# Designing an antibody against a Tahibacter PPC domain

The surface this antibody Fv covers on the PPC domain-containing protein from Tahibacter sp. is mostly loop, with several tyrosines beside strands that carry acidic side chains.

Target sequence: YGYSAVSNLSITGSFSTTSGNALQNGVPRTGLSGATSSTQTFTLAVPAGATNLRFVTSGGTGDADMYVKFGSAPTTSSYDCRPYLSGNNETCTITTAQAGTYYVMIRGYSAYSGLSLTGSFTP

Starting design: VH: QVQLVQSGAEVKKPGSSVKVSCKASGGTSSSKAISWVRQAPGQGLEWMGGIDPSDGSTNYAQKFQGRVTITADESTSTAYMELSSLRSEDTAVYYCARIVVDDYNTYFDVWGQGTTVTVSS VL: QSVLTQPPSVSEAPRQRVTISCSGSSSNMGKLFINWYQQLPGKAPKLLIYYNNKRPSGVSDRFSGSKSGTSASLAISGLQSEDEADYYCAAPDLILYGLVFGGGTQLTVL

Structure prediction before any mutation:
């Protein structure tokens, strides 16, 4: 399973409609990079009754934007939460978590590298 | 030209609910996303929530989560905002507005005339 | 939580120019586009400026907007009595469909 550096080429996280990058609760996905306007999309499965649902980007260089949506992949005009902060330190807090799949799109506002993305909740 | 026409003024008792309608007319036949904003007497504007009528997707301001329900009837081009468990501080003018979302901006390009809701015992 | 700060009131004489400021923190203002709304007494708000400096069709070129650093400004030239209104700056909320509004500025034309 999963023989590329970060890729979903052969991995089990490939149930997303765009990239197949599955996050694990509280486990950072590190070393992310992308060009200006490029996108990559991750998923997080959220159980019923979950609280404190958050998606956080941090670290690295450049400027990456984060878009979060329940149930389907975000676009630049279709999302639930999208922070507007400069740089790579962004947070989406989901106050009423729904059971199911959350999608997180990372899009380069400018080229970025070394970015970490963490999705987390209290089960 | 698109116009948003809202339902008339309401007087409500604390603990009750109010449902305000917002009908779009003119422009295209397809529905556009609608937001709701309130303004208490002498106060500023406060966003409450919005809906995309094409798929029913909603998002709410955290302050109103659990008390506000926004719905739409695409066949009549009408959006509705229902606010429950009313308190005196919910006395305000309630506006609907059409949303434009671009890659990097969101703004309200057309506003309804407003609906005054008075909550008193 | 985002805060857009506006002066509560400004005044200026007819035919003069006035500016209304809108300030945020550097973390808020860096990528935000500022939009401006005019609210005449007893009326609904109306979009006046979007994308910092663009005017919708039908808005007089007496109204102009700008943004620099952590501050945005609405300028009104050739002031007229019908410009007496409340003016709100606004920016996208991080939650889709939402706006964060400034506190509003009451303009008086003396």
């Amino acid at each position: 399973y999963g023989y590329s550096a970060v890729s979903n080429l052969s991995i089990t996280g490939s149930f997303s409609t765009t990239s197949g990058n599955a996050l694990q609760n509280g486990v950072p996905r590190t070393g992310l990079s992308g060009a200006t306007s490029s996108t990559q999309t991750f998923t997080l499965a959220v159980p019923a009754g979950a609280t404190n649902l958050r998606f956080v980007t941090s670290g690295g260089t450049g400027d990456a934007d984060m878009y979060v949506k329940f149930g389907s992949a975000p676009t630049t005009s279709s999302y639930d939460c999208r922070p507007y902060l400069s740089g790579n330190n962004e947070t989406c807090t989901i106050t009423t978590a729904q059971a199911g799949t959350y999608y997180v799109m990372i899009r380069g506002y400018s080229a970025y590298s070394g970015l970490s993305l963490t999705g987390s909740f209290t089960p | 030209q698109v116009q948003l026409v809202q339902s008339g003024a309401e007087v409500k008792k604390p603990g009750s609910s109010v449902k305000v309608s917002c009908k779009a007319s003119g422009g295209t036949s397809s529905s556009k996303a609608i937001s709701w904003v309130r303004q208490a007497p002498g106060q500023g504007l406060e966003w409450m929530g919005g809906i995309d009528p094409s798929d029913g997707s909603t998002n709410y301001a955290q302050k109103f989560q659990g008390r506000v329900t926004i719905t739409a009837d695409e066949s009549t081009s009408t959006a509705y905002m229902e606010l429950s468990s009313l308190r005196s501080e919910d006395t305000a003018v309630y506006y609907c507005a059409r949303i434009v979302v671009d890659d990097y901006n969101t703004y309200f390009d057309v506003w309804g005339q407003g609906t005054t809701v008075t909550v008193s015992s | 939580q985002s805060v857009l700060t506006q002066p509560p009131s400004v005044s200026e004489a007819p035919r003069q120019r006035v500016t209304i400021s809108c300030s945020g923190s550097s973390s808020n203002m860096g990528k935000l586009f500022i939009n401006w709304y005019q609210q005449l007494p007893g009326k609904a708000p109306k979009l006046l400026i979007y994308y910092n400096n663009k005017r919708p069709s039908g808005v007089s070129d007496r109204f102009s907007g700008s943004k620099s650093g952590t501050s945005a400004s609405l300028a009104i030239s050739g002031l007229q009595s019908e410009d007496e209104a409340d003016y709100y700056c606004a920016a996208p909320d991080l939650i889709l469909y939402g706006l964060v509004f400034g506190g509003g500025t009451q303009l008086t034309v003396l």

All structures and binding outcomes here are computed predictions, not measurements. Binder residues are marked heavy or light, unmarked residues belong to the target, and numbering is sequential along each chain. Each candidate is built on the working design, the best so far.

## Light I95G + light L96P

Would this candidate lose grip on the target?

Result: Yes, its predicted grip loosens, and the edits are dropped. In CDR-L3, light L96 rests against S78 and Y79 and forms a backbone hydrogen bond with D80. Proline, lacking an amide hydrogen, loses that bond, which may explain the decline. Light position 95 only grazes the target, before and after.

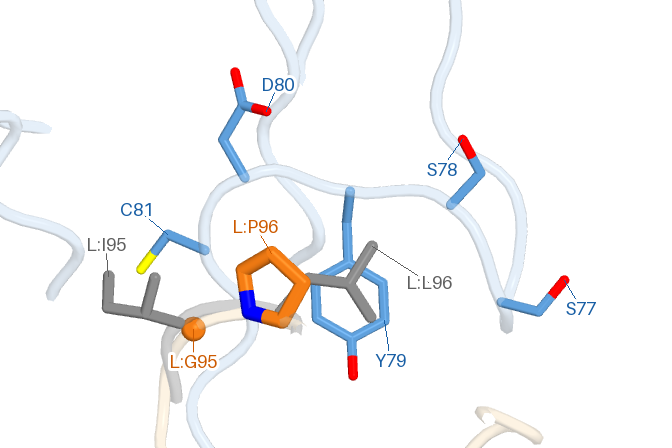
Light L96P and light I95G beside S77 to C81, with old side chains gray, new ones orange and target residues blue. Throughout, dashed lines are the polar contacts of just the one model drawn; the description keeps to bonds found in a majority of the models.

## Heavy D103H + heavy Y104M + light N28F

Is binding lost with these edits?

Result: Yes, predicted binding declines sharply, and the working design stays. In CDR-H3, heavy D103 hydrogen-bonds to T76 and R82, and heavy Y104 to R107, while light N28 in CDR-L1 brushes Y84 and L85. The candidate cannot be placed reliably, so no single edit takes the blame.

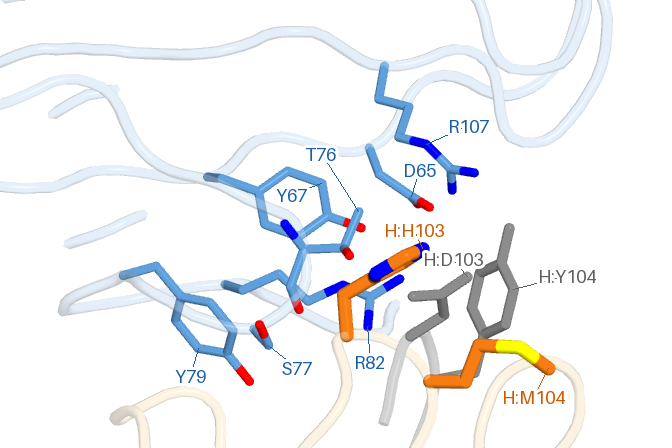
Heavy D103H and heavy Y104M, overlaid on the earlier pose near T76, R82 and R107.

## Heavy V101Q + light L96R

How does this candidate fare against the working design?

Result: It is predicted to fare worse and is set aside. Heavy Q101 trades packing against S77 for a hydrogen bond to Y79. Light R96 keeps the D80 backbone bond but brings positive charge close to K69, a possible source of repulsion.

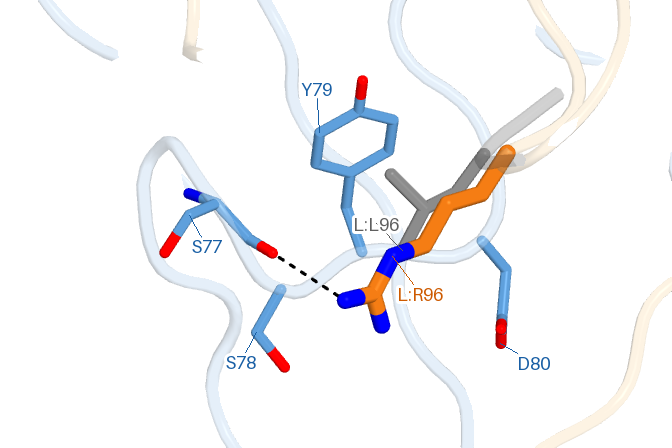
Light L96R beside S77, S78, Y79 and D80.

## Heavy D103Y + light L32S + light L94I

Is this candidate a tighter or a looser binder?

Result: Neither; predicted affinity roughly matches the working design, which stays. Heavy Y103 lies against T76 without the aspartate's hydrogen bonds, and light S32 still meets Y84. Light I94 keeps its backbone bond to R82 and adds packing along C81 to P83. Gains and losses may cancel.

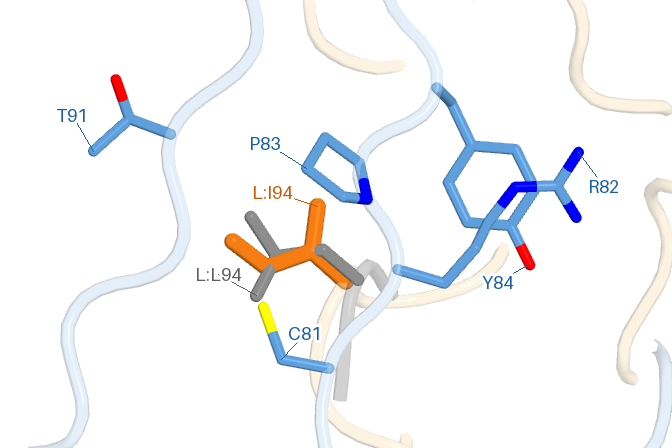
Light L94I beside C81, R82, P83 and Y84.

## Light L32Y + light L96N

Which direction does binding move?

Result: Steeply downward in the prediction, so neither edit is kept. The original leucines cover Y84 (light L32) and S78 and Y79 (light L96). With no trustworthy pose for their replacements, contacts cannot explain the fall.

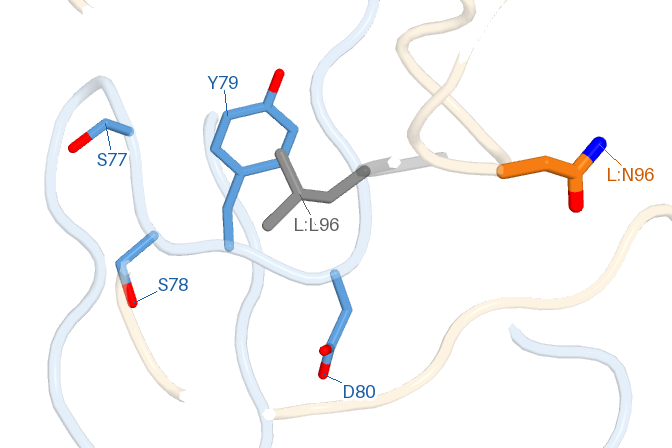
Light L96N, overlaid on the earlier pose near S77 to D80.

## Light L94N + light L96V

Is this candidate a stronger or weaker binder than the working design?

Result: Much stronger, as modelled, and both edits carry forward. The backbone bonds to R82 and D80 persist, light N94 adds packing against R82 and P83, and light V96 sits on Y79 and D80. Elsewhere, heavy V101 reaches Y79, while heavy D103 bonds to Y67 and swaps its backbone bond to R82 for a salt bridge. The smaller side chains may seat both CDR3 loops better.

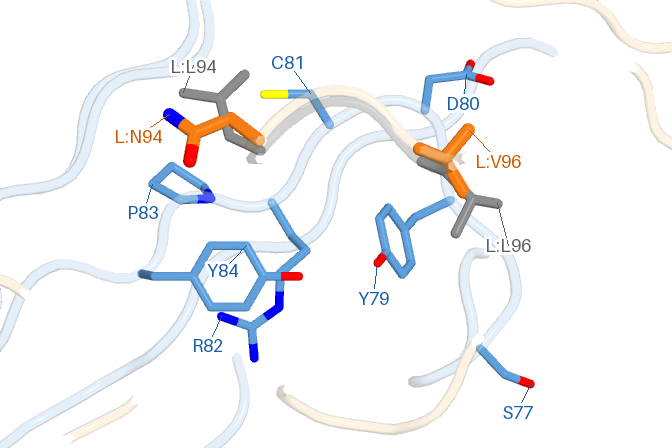
Light L94N and light L96V along Y79 to Y84.

## Heavy D103Q + light S27K + light I95L

Would these edits loosen the binder's grip?

Result: Yes, the computed grip loosens, and the candidate is dropped. Neutral heavy Q103 still touches T76 but loses salt bridges to R82 and R107 and the bond to Y67, a plausible cost. Light K27 contacts S86 without the serine's backbone bond, and light position 95 remains marginal.

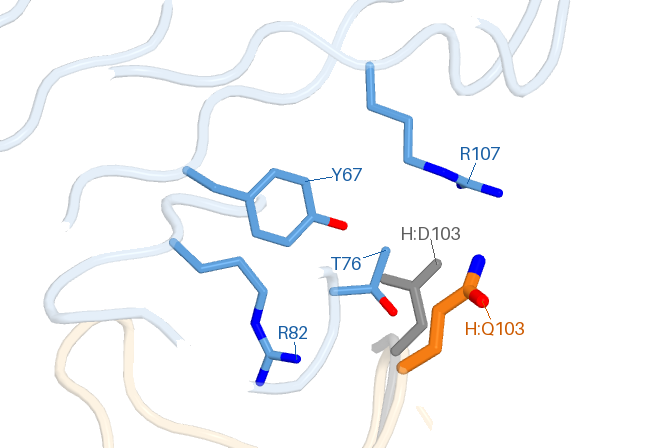
Heavy D103Q among Y67, T76, R82 and R107.

## Light S27K + light L32W + light I95L

Is binding lost with this combination?

Result: No, predicted binding improves, and this becomes the working design. Light K27 keeps the S86 backbone bond and adds another hydrogen bond there, light W32 sets a broader side chain against Y84, and light L95 settles on C81. Light N28 gains a bond to the Y84 backbone, while heavy D103 shifts its bonding from Y67 and R82 to T76. The preceding candidate shares two of these edits, so the difference probably reflects adding tryptophan, retaining aspartate, or both.

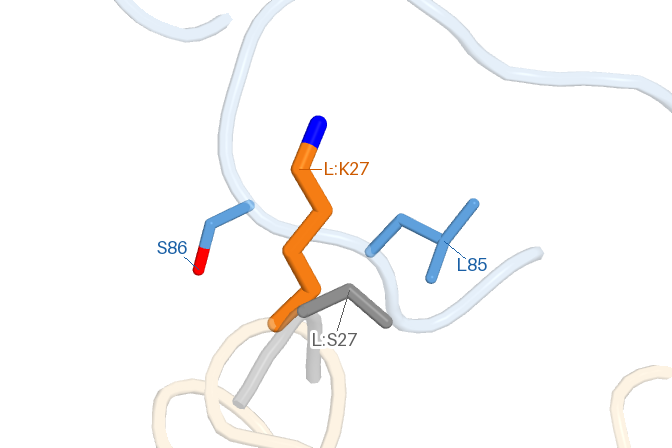
Light S27K beside L85 and S86.

## Heavy D103A + light N28L

How does this candidate fare?

Result: Far worse in the prediction, so it is discarded. Neither new side chain can replace the hydrogen bonds from heavy D103 to T76 and from light N28 to the Y84 backbone. That may matter, though no dependable pose confirms it.

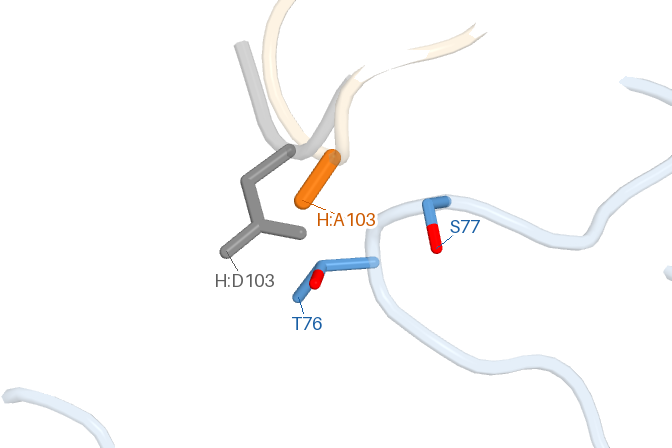
Heavy D103A, overlaid on the earlier pose near T76 and S77.

## Heavy D103Y + light K31L

Does this candidate bind more tightly or more loosely?

Result: Far more loosely, as computed, and the working design stands. Light K31 forms salt bridges with D63 and D65 and lies among Y84, L85, S86 and Y109; heavy D103 bonds to T76. The new pose is uncertain, but heavy D103Y is tolerated in an earlier combination, so suspicion falls on losing the lysine's charge.

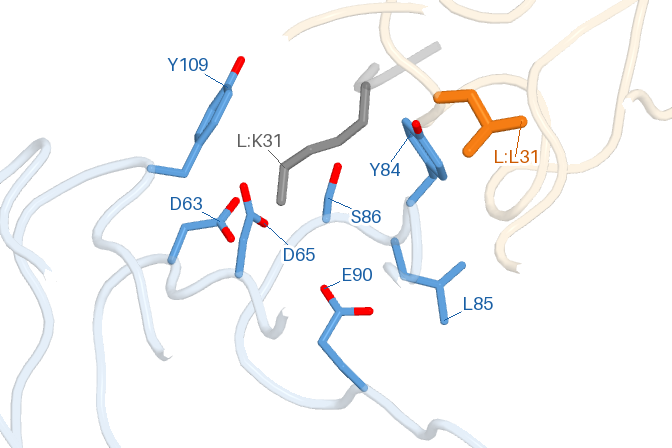
Light K31L, overlaid on the earlier pose near D63, D65, Y84 and Y109.

## Light N94D + light V96Y

Which way does binding move with this pair?

Result: Nowhere; predicted binding stays about flat, and the pair is not adopted. Light D94 reproduces the asparagine's contacts with R82 to Y84. Light Y96 keeps the D80 backbone bond and extends to S77 and S78, without evident benefit.

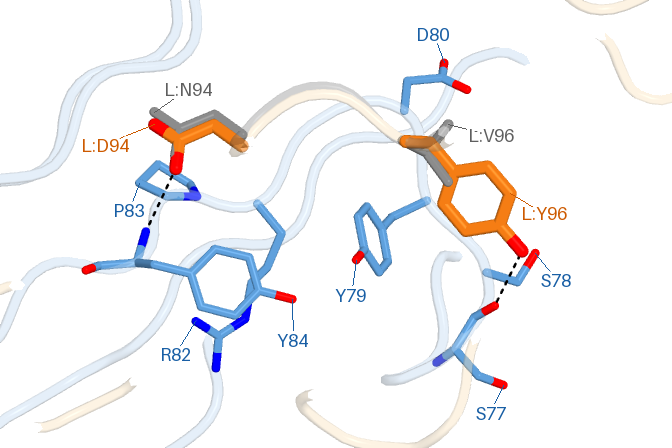
Light N94D and light V96Y beside S77 to D80 and R82 to Y84.

## Heavy D103L + light K31E

Is this a stronger or weaker binder than the working design?

Result: Much weaker by prediction, and it is dropped. No reliable pose emerges, but light E31 would put negative charge where lysine pairs with D63 and D65, probably repelling them. Heavy L103 also lacks a polar side chain for T76.

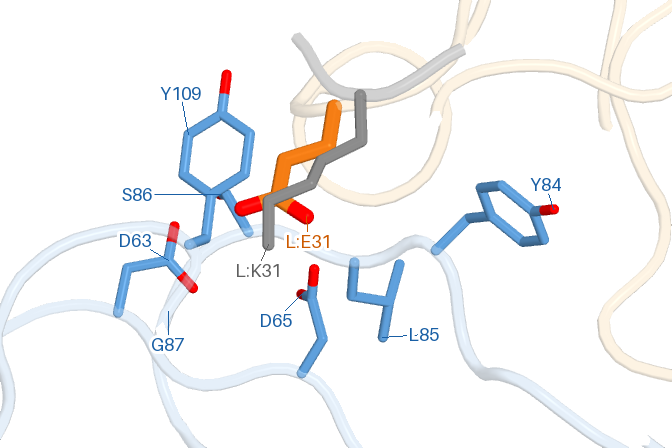
Light K31E with D63, D65, Y84 and Y109.

## Heavy Y104A + light W32E + light P92R

If this candidate were made, would it lose grip?

Result: Yes, its grip is expected to loosen greatly, so nothing carries forward. Light W32 and light P92 both press against Y84, which heavy Y104 only skims. Charged replacements may suit that aromatic ring poorly, although their placement is unresolved.

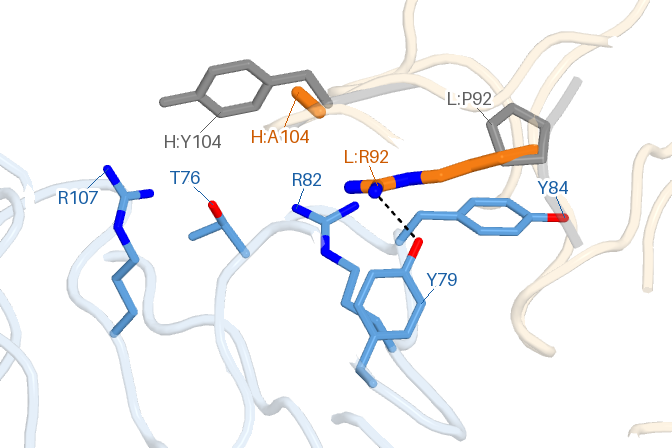
Light P92R and heavy Y104A with R82, Y84 and R107.

## Heavy Y104F + light G30R

Do these edits cost binding?

Result: No, predicted binding rises, and both join the working design. Heavy F104, lacking the hydroxyl, nestles against T76 and R107, whereas tyrosine makes only glancing contacts. Light R30, like glycine, scarcely reaches S86 and Y109, though nearby light K27 gains packing on S86. The contacts point toward phenylalanine, but neither edit is tested alone.

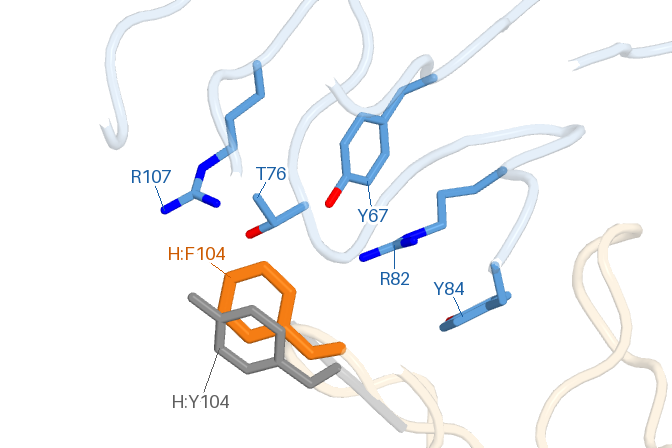
Heavy Y104F among Y67, T76, R82, Y84 and R107.

## Light K27G + light K31P

How does this candidate compare with the working design?

Result: It is predicted to fare far worse and is not kept. Neither new residue holds a stable contact, so the light K27 bonds to S86 and the light K31 salt bridges to D63, D65 and E90 vanish. Light R30 pairs with D65 instead but approaches the like-charged R82, and heavy F104 loses its packing.

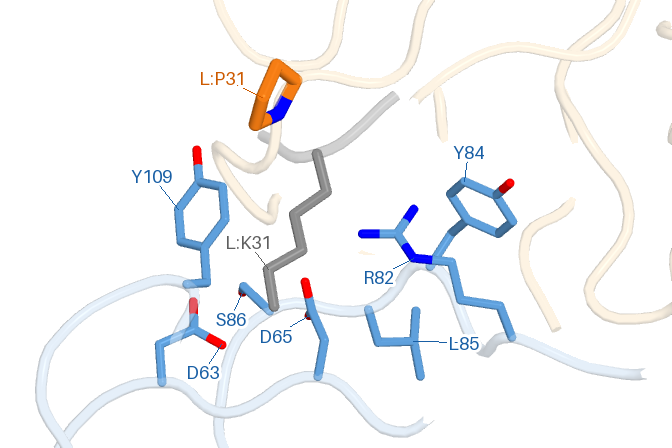
Light K31P with D63, D65, R82 and Y84.

## What this target wants from a binder

The best design combines heavy Y104F with light S27K + G30R + L32W + L94N + I95L + L96V, and is predicted to bind far better than the start.

Final design: VH: QVQLVQSGAEVKKPGSSVKVSCKASGGTSSSKAISWVRQAPGQGLEWMGGIDPSDGSTNYAQKFQGRVTITADESTSTAYMELSSLRSEDTAVYYCARIVVDDFNTYFDVWGQGTTVTVSS VL: QSVLTQPPSVSEAPRQRVTISCSGSSKNMRKWFINWYQQLPGKAPKLLIYYNNKRPSGVSDRFSGSKSGTSASLAISGLQSEDEADYYCAAPDNLVYGLVFGGGTQLTVL

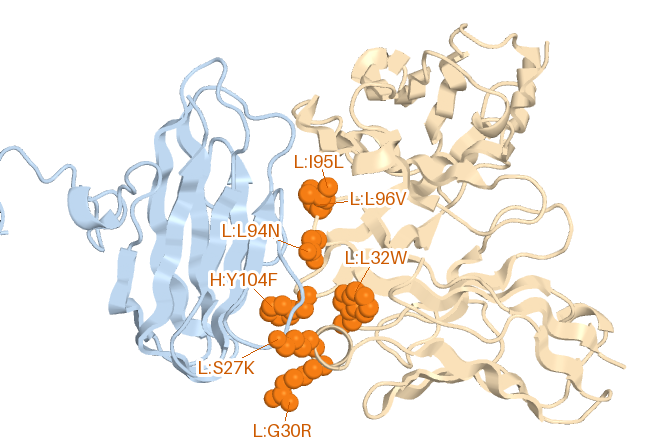
The whole final complex, with the target pale blue, the binder pale orange and side chains that differ from the start as orange spheres.

The predictions favor lysine at light 31, facing the acidic D63, D65 and E90, with light W32 and light P92 against Y84 and light N28 bonding to its backbone. They favor backbone pairing with S86, R82 and D80, supplied by light K27, light N94 and light V96; aspartate and tyrosine together serve about equally at the latter two. Near T76, they favor aspartate at heavy 103 and phenylalanine at heavy 104.

They disfavor replacing light K31, putting charges against Y84, and proline, arginine or asparagine at light 96. Every candidate combines edits, so each single-position preference remains an inference.